Researcher: The target is a DUF177 domain-containing protein from Chromatiales, possibly just one domain of it. Its sequence is: MLTFPRTAQADPAEIESVFKEELAAMAPDELPLQRGMAHGSVADGERLSAMVIRADIDADHVRIRAGLFFSSVVAGCACHNDPTPMAEEAEYCEASFEIERPGGSTVVRLLD

The starting binder is a nanobody, numbered sequentially along its chain: EVQLVESGGGLVQAGGSLRLSCVASGISSSLEAAAWYRQPPGNERDWVATIYEKLTAYADSVKGRFTVSRDNAKNTLYLQMNSLEPEDTATYYCWDYTRQIWGQGTLVTVSS

Co-folded model of the target and the binder:
């Protein structure tokens, strides 16, 4: 259950900063990062950064389009004669966050 | 008012390289969050690369061949394009996420 209660109640001038703080405080598993991966096999949301592309506010919603930068790892099979370490890959996806006011109930959709 | 001006486009043979520049002018002309897009002839504008703070991201079709970078002192965004292919032929546009503005575009033509 995904919520952004602080963002839902933030003043328009502070929406971007409040959203980034709230997103950074979330557990990585609460976001659909696995579906946004292009390179690796397992998403690692612990180093998630968000760029707010657009924020639209009305009486009932805060709608945010954000660019999400995160890492993935390529889970390799380490054979006896191939000790290749796991590689991190940079991942990027865009997502929309439709945040209901004032409670902050949120629907996230990945964008292409 | 802020303007974005792209340059560096031209005609190049397949396998060649070009470096595009996008200069931001006006008050507070930092390009903290910016992107390159391209529009092939007769097609829609496609995302190429994004830079945000120190993070970069690339479309799969250009990863490993293109590099986005920024010189904050010159308020300039760069796109280094290597190993160019005819499919890279397009008008390349600079996009500023913060100000929600496009540049005028610079044409890149890659011949076989």
């Amino acid at each position: 259950m995904l919520t952004f209660p602080r963002t839902a109640q933030a003043d328009p001038a502070e929406i971007e900063s409040v959203f980034k703080e709230e997103l950074a405080a979330m557990a990585p598993d609460e976001l659909p990062l696995q579906r946004g991966m292009a390179h690796g096999s397992v998403a690692d949301g612990e180093r998630l950064s968000a760029m707010v592309i657009r924020a639209d506010i009305d009486a009932d919603h805060v709608r945010i389009r954000a660019g999400l930068f995160f890492s993935s790892v390529v889970a390799g099979c380490a054979c006896h004669n191939d000790p290749t370490p796991m590689a991190e890959e940079a991942e990027y996806c865009e997502a929309s966050f439709e945040i209901e006011r004032p409670g902050g109930s949120t629907v996230v959709r990945l964008l292409d | 008012e802020v303007q974005l001006v792209e340059s560096g486009g031209g005609l190049v043979q397949a396998g060649g390289s070009l470096r595009l520049s996008c200069v931001a002018s006006g008050i507070s002309s930092s390009l903290e969050a910016a992107a390159w897009y391209r529009q092939p002839p007769g097609n829609e504008r496609d995302w190429v690369a994004t830079i945000y703070e120190k993070l970069t991201a690339y479309a799969d079709s250009v990863k490993g061949r293109f590099t986005v970078s920024r010189d904050n002192a010159k308020n300039t965004l760069y796109l280094q394009m290597n190993s160019l292919e005819p499919e890279d032929t397009a008008t390349y546009y600079c996009w500023d996420y913060t100000r929600q503005i496009w540049g005028q575009g610079t044409l890149v033509t890659v011949s076989s």

Where does it sit?

Modeller: Mainly on the target's strands, around Met51, Ile53, Phe69 and Tyr92, with helical Lys20 and loop residue His39 also involved. The nanobody approaches through its CDR loops and some framework residues. All structures and binding effects here are computed predictions, not measurements.

Researcher: Each round mutates the running best, initially the starting nanobody. With leucine in place of Tyr97, how does binding compare?

Modeller: It is predicted to be worse. Tyr97, in CDR3, rests against target Met51 and Ile53, whereas the leucine variant has no reliable placement. Leucine is hydrophobic too, so the ring's breadth or its hydroxyl may be what is missing.

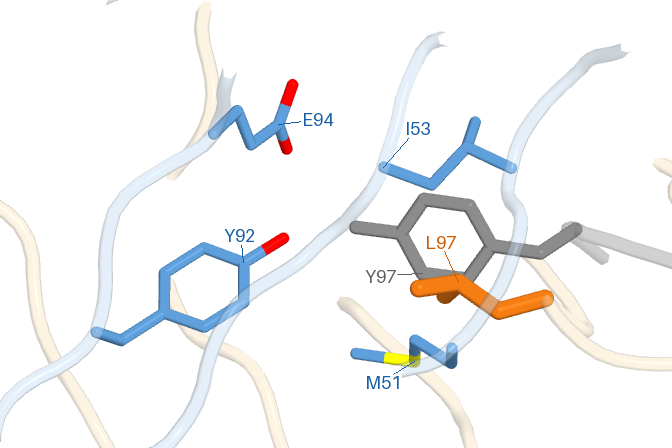
Leucine in place of Tyr97 near target Met51, Ile53, Tyr92 and Glu94, with the old side chain gray, the new one orange and target residues blue. Throughout, dashed lines are the polar contacts of just the one model drawn; the description keeps to bonds found in a majority of the models.

Researcher: Should I prioritize asparagine in place of Leu55?

Modeller: There is no particular reason to; predicted binding is about the same, and Leu55 stays. This CDR2 leucine lies against target Phe69. Asparagine keeps that contact and adds a hydrogen bond to target Ser49, perhaps only repaying the cost of taking its amide out of water.

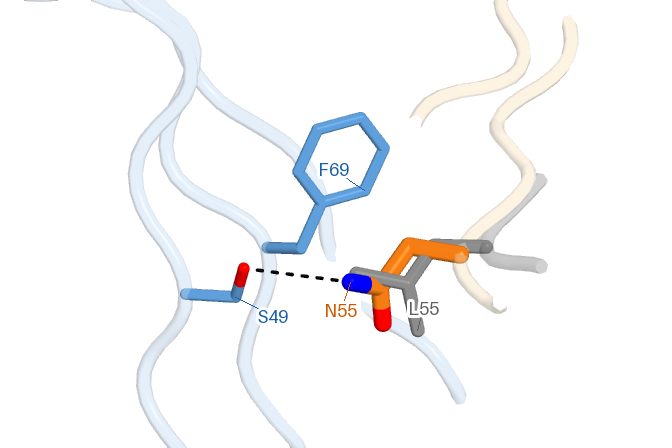
Asparagine in place of Leu55, with target Ser49 and Phe69.

Researcher: Is leucine in place of Tyr52 beneficial?

Modeller: No, it is predicted to be detrimental. Tyr52, in CDR2, hydrogen-bonds to target Lys20 while nestling against target Met51 and Phe69. Leucine offers neither ring nor hydroxyl, and the complex becomes uncertain.

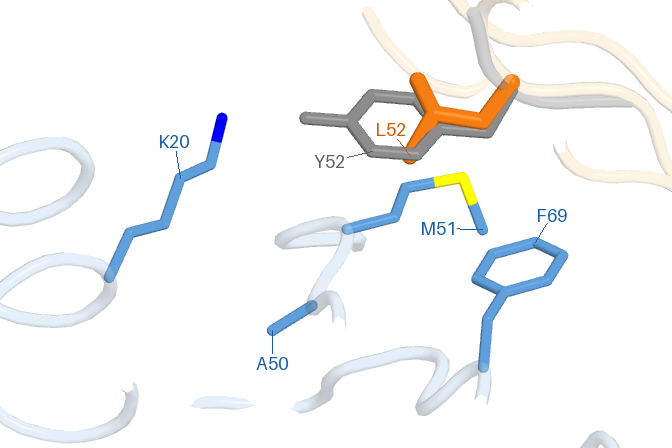
Leucine in place of Tyr52, laid onto the earlier pose, with target Lys20, Ala50, Met51 and Phe69.

Researcher: How does alanine in place of Thr56 compare with the running best?

Modeller: Computed binding is comparable, so threonine stays. Either residue at this CDR2 position only grazes target Phe69 and Ala90. Elsewhere, the binder's Lys63 loses its hydrogen bond to target His39, apparently at little cost.

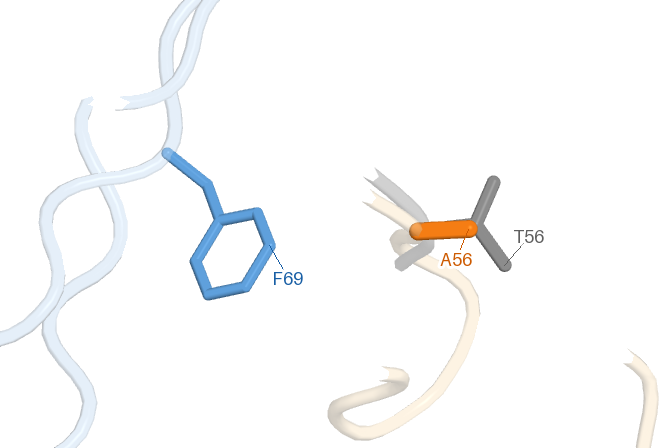
Alanine in place of Thr56, with target Phe69.

Researcher: Does valine in place of Leu55 deserve priority?

Modeller: No, expected binding falls. Leucine reaches target Phe69, but with valine no dependable arrangement emerges. Valine is shorter and branches right beside the backbone, while leucine and asparagine branch one carbon farther out. Shape may therefore matter more here than hydrophobicity alone.

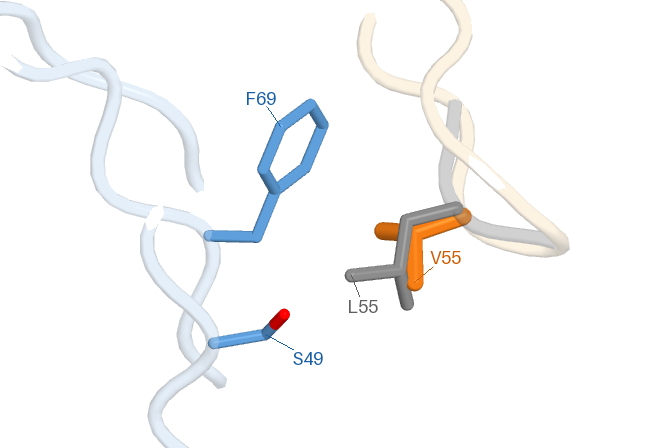
Valine in place of Leu55, with target Ser49 and Phe69.

Researcher: Can phenylalanine in place of Thr98 be regarded as beneficial?

Modeller: Yes, it is predicted to help, and this becomes the running best. Thr98, in CDR3, has no consistent contact, and phenylalanine merely brushes target Val52. Elsewhere, binder Thr50 gains contact with target Phe69 and Tyr92, and binder Tyr58's backbone hydrogen-bonds to target His39. Binder Ala57 loses its contact with Phe69, and Lys63 its hydrogen bond to His39. The benefit may come from the interface resettling.

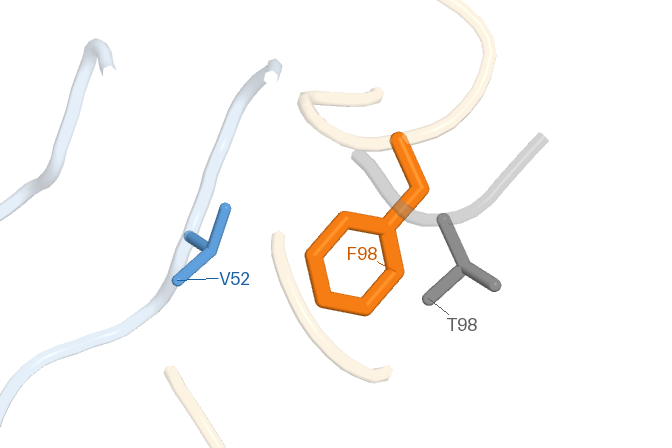
Phenylalanine in place of Thr98, with target Val52.

Researcher: With Phe98 carried forward, how does lysine in place of Tyr52 compare?

Modeller: It is predicted to bind far worse, with no trustworthy placement. The ring that meets target Met51 and Phe69 is gone, and a positive charge replaces the hydrogen-bond partner of target Lys20, plausibly adding repulsion.

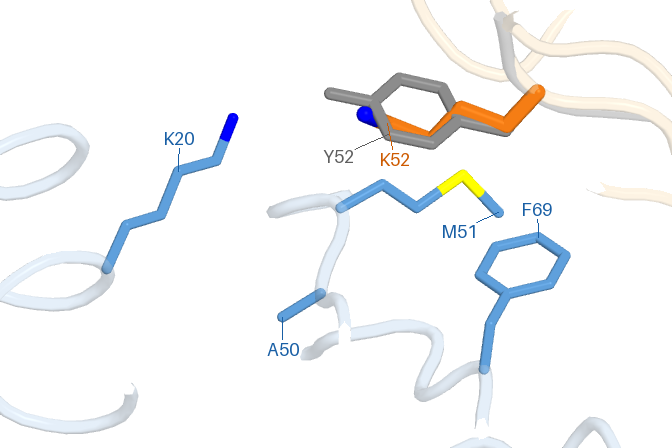
Lysine in place of Tyr52, laid onto the earlier pose, with target Lys20, Ala50, Met51 and Phe69.

Researcher: On this background, should I prioritize leucine in place of Tyr52?

Modeller: No, predicted binding falls steeply, and the docking is again unresolved. Phe98 evidently cannot make up for losing tyrosine's contacts with target Lys20, Met51 and Phe69.

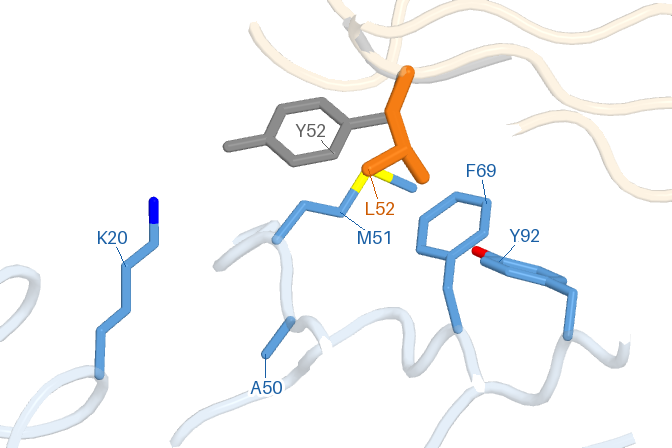
Leucine in place of Tyr52, laid onto the earlier pose, with target Lys20, Ala50, Met51, Phe69 and Tyr92.

Researcher: Is isoleucine in place of Thr56 good for engaging the target?

Modeller: Yes, modelled binding improves, making this the running best. Threonine skims target Ala90; isoleucine skims both Ala90 and Phe69, and binder Phe98 now settles against target Met51. Such light contact hardly explains the gain, so the larger, nonpolar side chain may act indirectly, by adjusting how the nanobody sits.

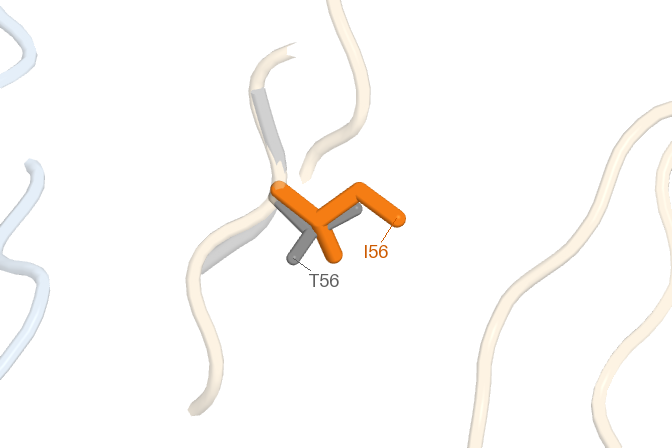
Isoleucine in place of Thr56, with no target residue close enough to be drawn.

Researcher: Keeping Ile56 and Phe98, how does glutamate in place of Leu55 fare?

Modeller: Its predicted binding is far worse. Leucine's contact with target Phe69 gives way to an uncertain complex. Since neutral asparagine is tolerated earlier, the likelier problem is glutamate's charge or extra length beside that aromatic ring.

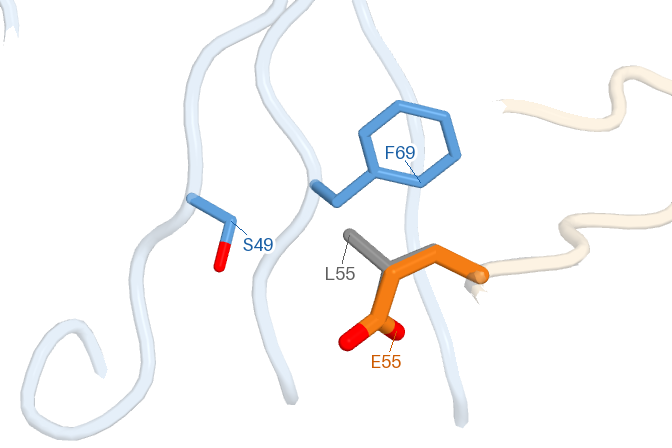
Glutamate in place of Leu55, laid onto the earlier pose, with target Ser49 and Phe69.

Researcher: Would you prioritize aspartate in place of Tyr97?

Modeller: No, computed binding falls. In the running best, Tyr97 contacts target Met51, Ile53 and Tyr92, and also hydrogen-bonds to Tyr92. With aspartate the nanobody docks differently, forming a salt bridge to target Lys20 and a hydrogen bond to target Ser49. These attractive-looking interactions apparently do not compensate for the original fit.

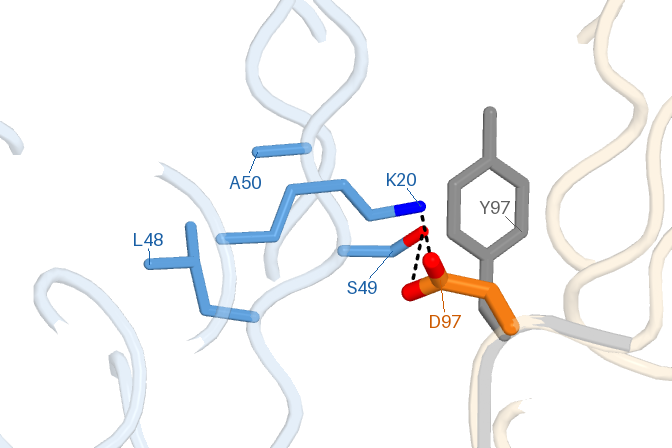
Aspartate in place of Tyr97, with the old binder laid onto the new pose, near target Lys20, Leu48, Ser49 and Ala50.

Researcher: Is there a benefit from tyrosine in place of Phe98?

Modeller: No, the predicted effect is detrimental. Phenylalanine leans on target Met51, while tyrosine only glances off target Val52, and binder Tyr97 loses its packing with target Tyr92. The added hydroxyl may shift the ring and disturb its neighbor.

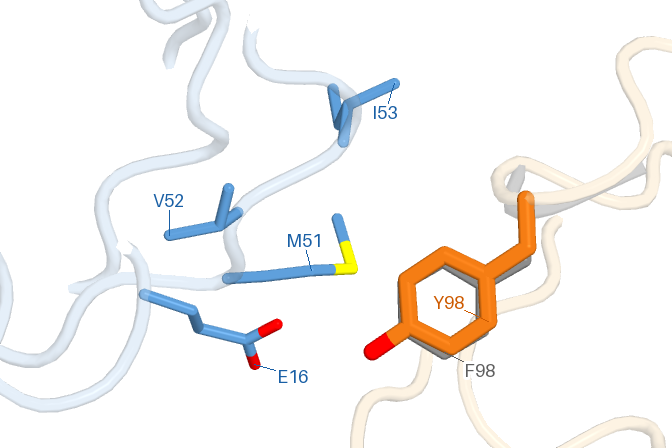
Tyrosine in place of Phe98, with target Glu16, Met51, Val52 and Ile53.

Researcher: How does aspartate in place of Phe98 compare?

Modeller: It is expected to bind far worse. The contact with target Met51 disappears, aspartate finds no lasting partner, and binder Tyr97 again loses its packing with target Tyr92. Alongside the threonine and tyrosine results, this suggests the position prefers a large, nonpolar side chain.

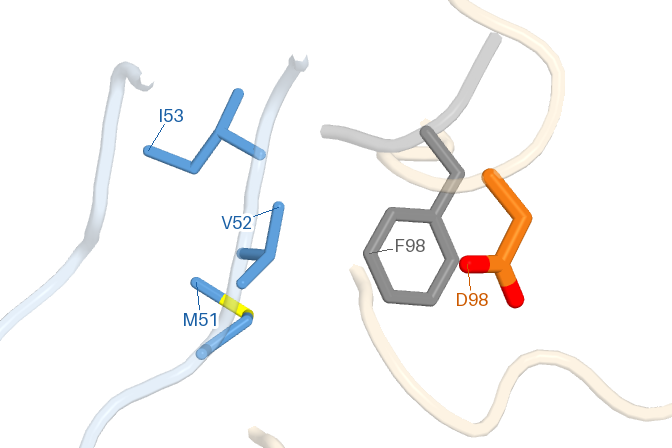
Aspartate in place of Phe98, with target Met51, Val52 and Ile53.

Researcher: Should alanine in place of Tyr97 be a priority?

Modeller: No, predicted binding drops sharply, and the nanobody's position becomes unclear. A methyl group presumably cannot span target Met51, Ile53 and Tyr92 as tyrosine does, and it cannot supply the hydrogen bond.

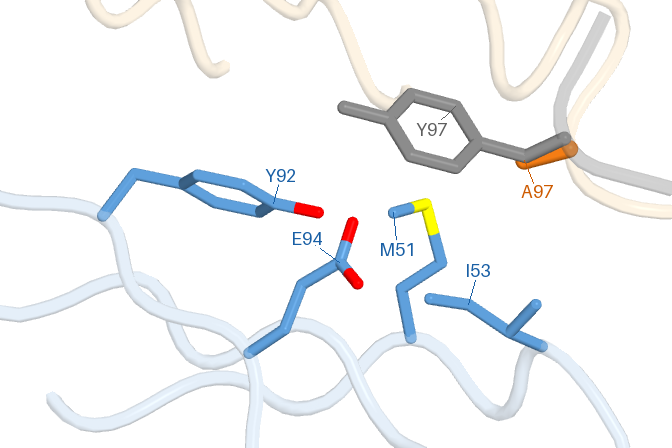
Alanine in place of Tyr97, with target Met51, Ile53, Tyr92 and Glu94.

Researcher: Can glutamine in place of Tyr52 be considered helpful?

Modeller: No, it is predicted to be strongly detrimental, leaving no convincing arrangement. Glutamine could in principle hydrogen-bond to target Lys20, but it lacks the broad ring that meets target Met51 and Phe69. Hydrogen-bonding ability alone seems insufficient.

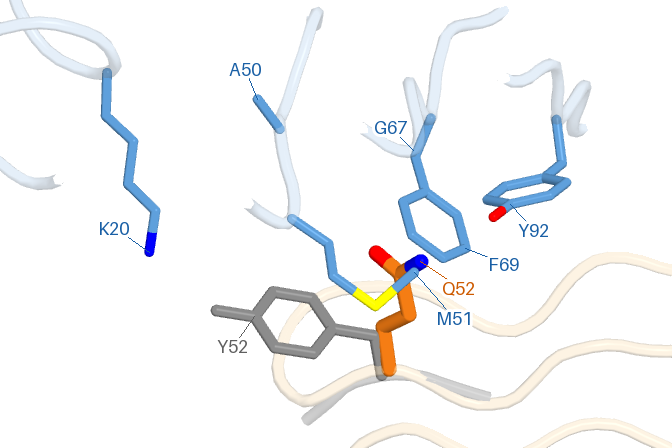
Glutamine in place of Tyr52, laid onto the earlier pose, with target Lys20, Ala50, Met51, Gly67, Phe69 and Tyr92.

Researcher: How does isoleucine in place of Tyr52 measure up?

Modeller: Modelled binding is far worse, again without a well-defined complex. Isoleucine is nonpolar, like target Met51 and Phe69, but has no flat face for them and no polar tip for target Lys20. Every replacement tried here removes both ring and hydroxyl, so their contributions cannot be separated.

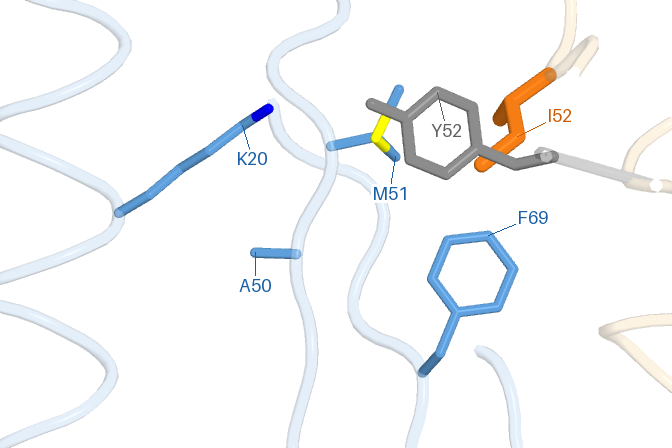
Isoleucine in place of Tyr52, with target Lys20, Ala50, Met51 and Phe69.

Researcher: Should I prioritize phenylalanine in place of Tyr97?

Modeller: No, predicted binding falls. Phenylalanine preserves the contacts with target Met51 and Ile53, but loses both the packing and the hydrogen bond with target Tyr92. Only the hydroxyl differs, which suggests that it contributes in its own right, perhaps by holding the ring against Tyr92.

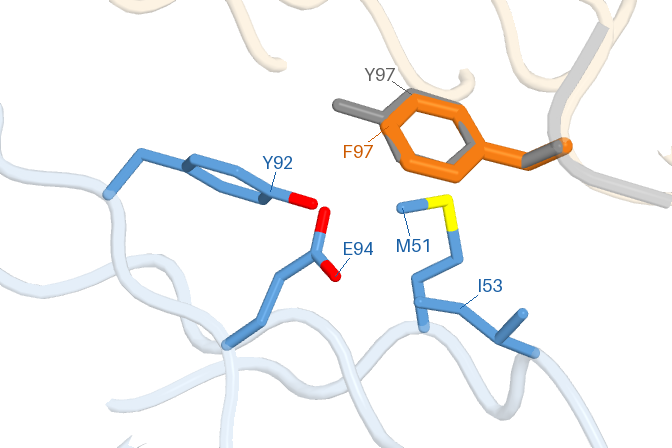
Phenylalanine in place of Tyr97, with target Met51, Ile53, Tyr92 and Glu94.

Researcher: Is glycine in place of Ala33 beneficial?

Modeller: Yes, computed binding improves, and this becomes the running best. Ala33, in CDR1, presses against target Met51, while glycine makes only faint contact. Binder Ala57 gains contact with target Glu91, and target His39 loses its hydrogen bond with binder Tyr58's backbone and its interactions with binder Asp60. The contacts do not clearly explain the gain; removing the methyl may relieve crowding around Met51.

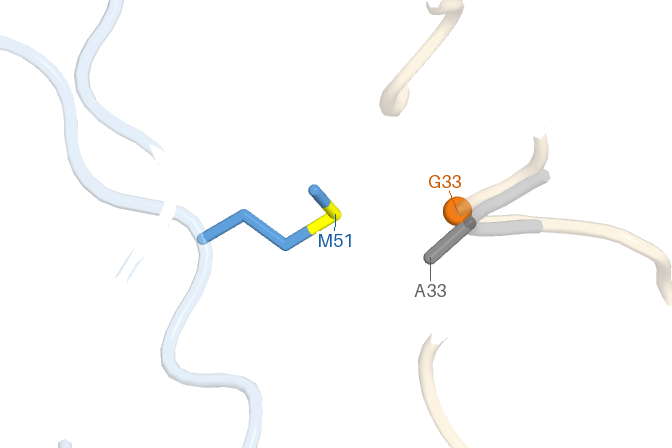
Glycine in place of Ala33, with target Met51.

Researcher: Which design is best overall?

Modeller: The one carrying Gly33, Ile56 and Phe98. It is predicted to bind far better than the start, although its modelled interface is only moderately certain. Its sequence is: EVQLVESGGGLVQAGGSLRLSCVASGISSSLEGAAWYRQPPGNERDWVATIYEKLIAYADSVKGRFTVSRDNAKNTLYLQMNSLEPEDTATYYCWDYFRQIWGQGTLVTVSS

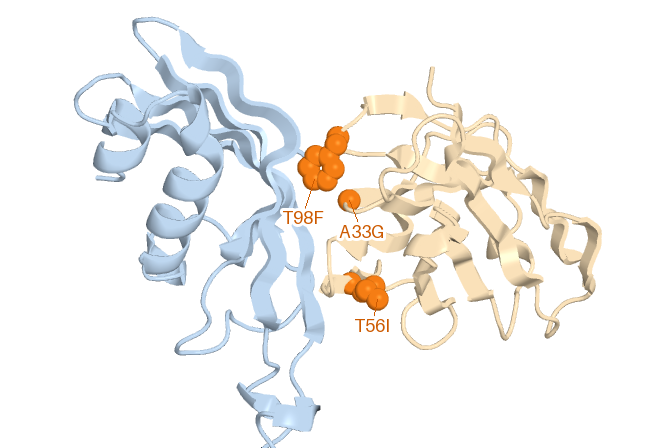
The whole final complex, with the target pale blue, the binder pale orange and side chains that differ from the start as orange spheres.

Researcher: What does this target want from a binder?

Modeller: The predictions favor covering the target's Met51, Ile53, Phe69 and Tyr92 with aromatic and nonpolar side chains, with well-placed hydrogen bonds alongside. The binder's Tyr52 and Tyr97 appear central. Tyr52 joins packing against Met51 and Phe69 with a hydrogen bond to Lys20, while Tyr97 spans Met51, Ile53 and Tyr92 and needs its hydroxyl for the best result.

Around them, the predictions favor phenylalanine at binder position 98 against target Met51, and leucine at 55 against target Phe69, with asparagine comparable on the starting design. Isoleucine at 56 and glycine at 33 are favored despite little direct contact. Binder Trp47, Thr50 and Ala57 add packing around target Tyr92, and binder Lys63 forms a salt bridge with target Glu89, though none of those positions is tested by mutation.

The predictions argue against replacing either central tyrosine, against valine at 55 or tyrosine at 98, and against the charged residues tried at 52, 55, 97 and 98. On this surface, a new hydrogen bond or salt bridge is not by itself a sign of better predicted binding.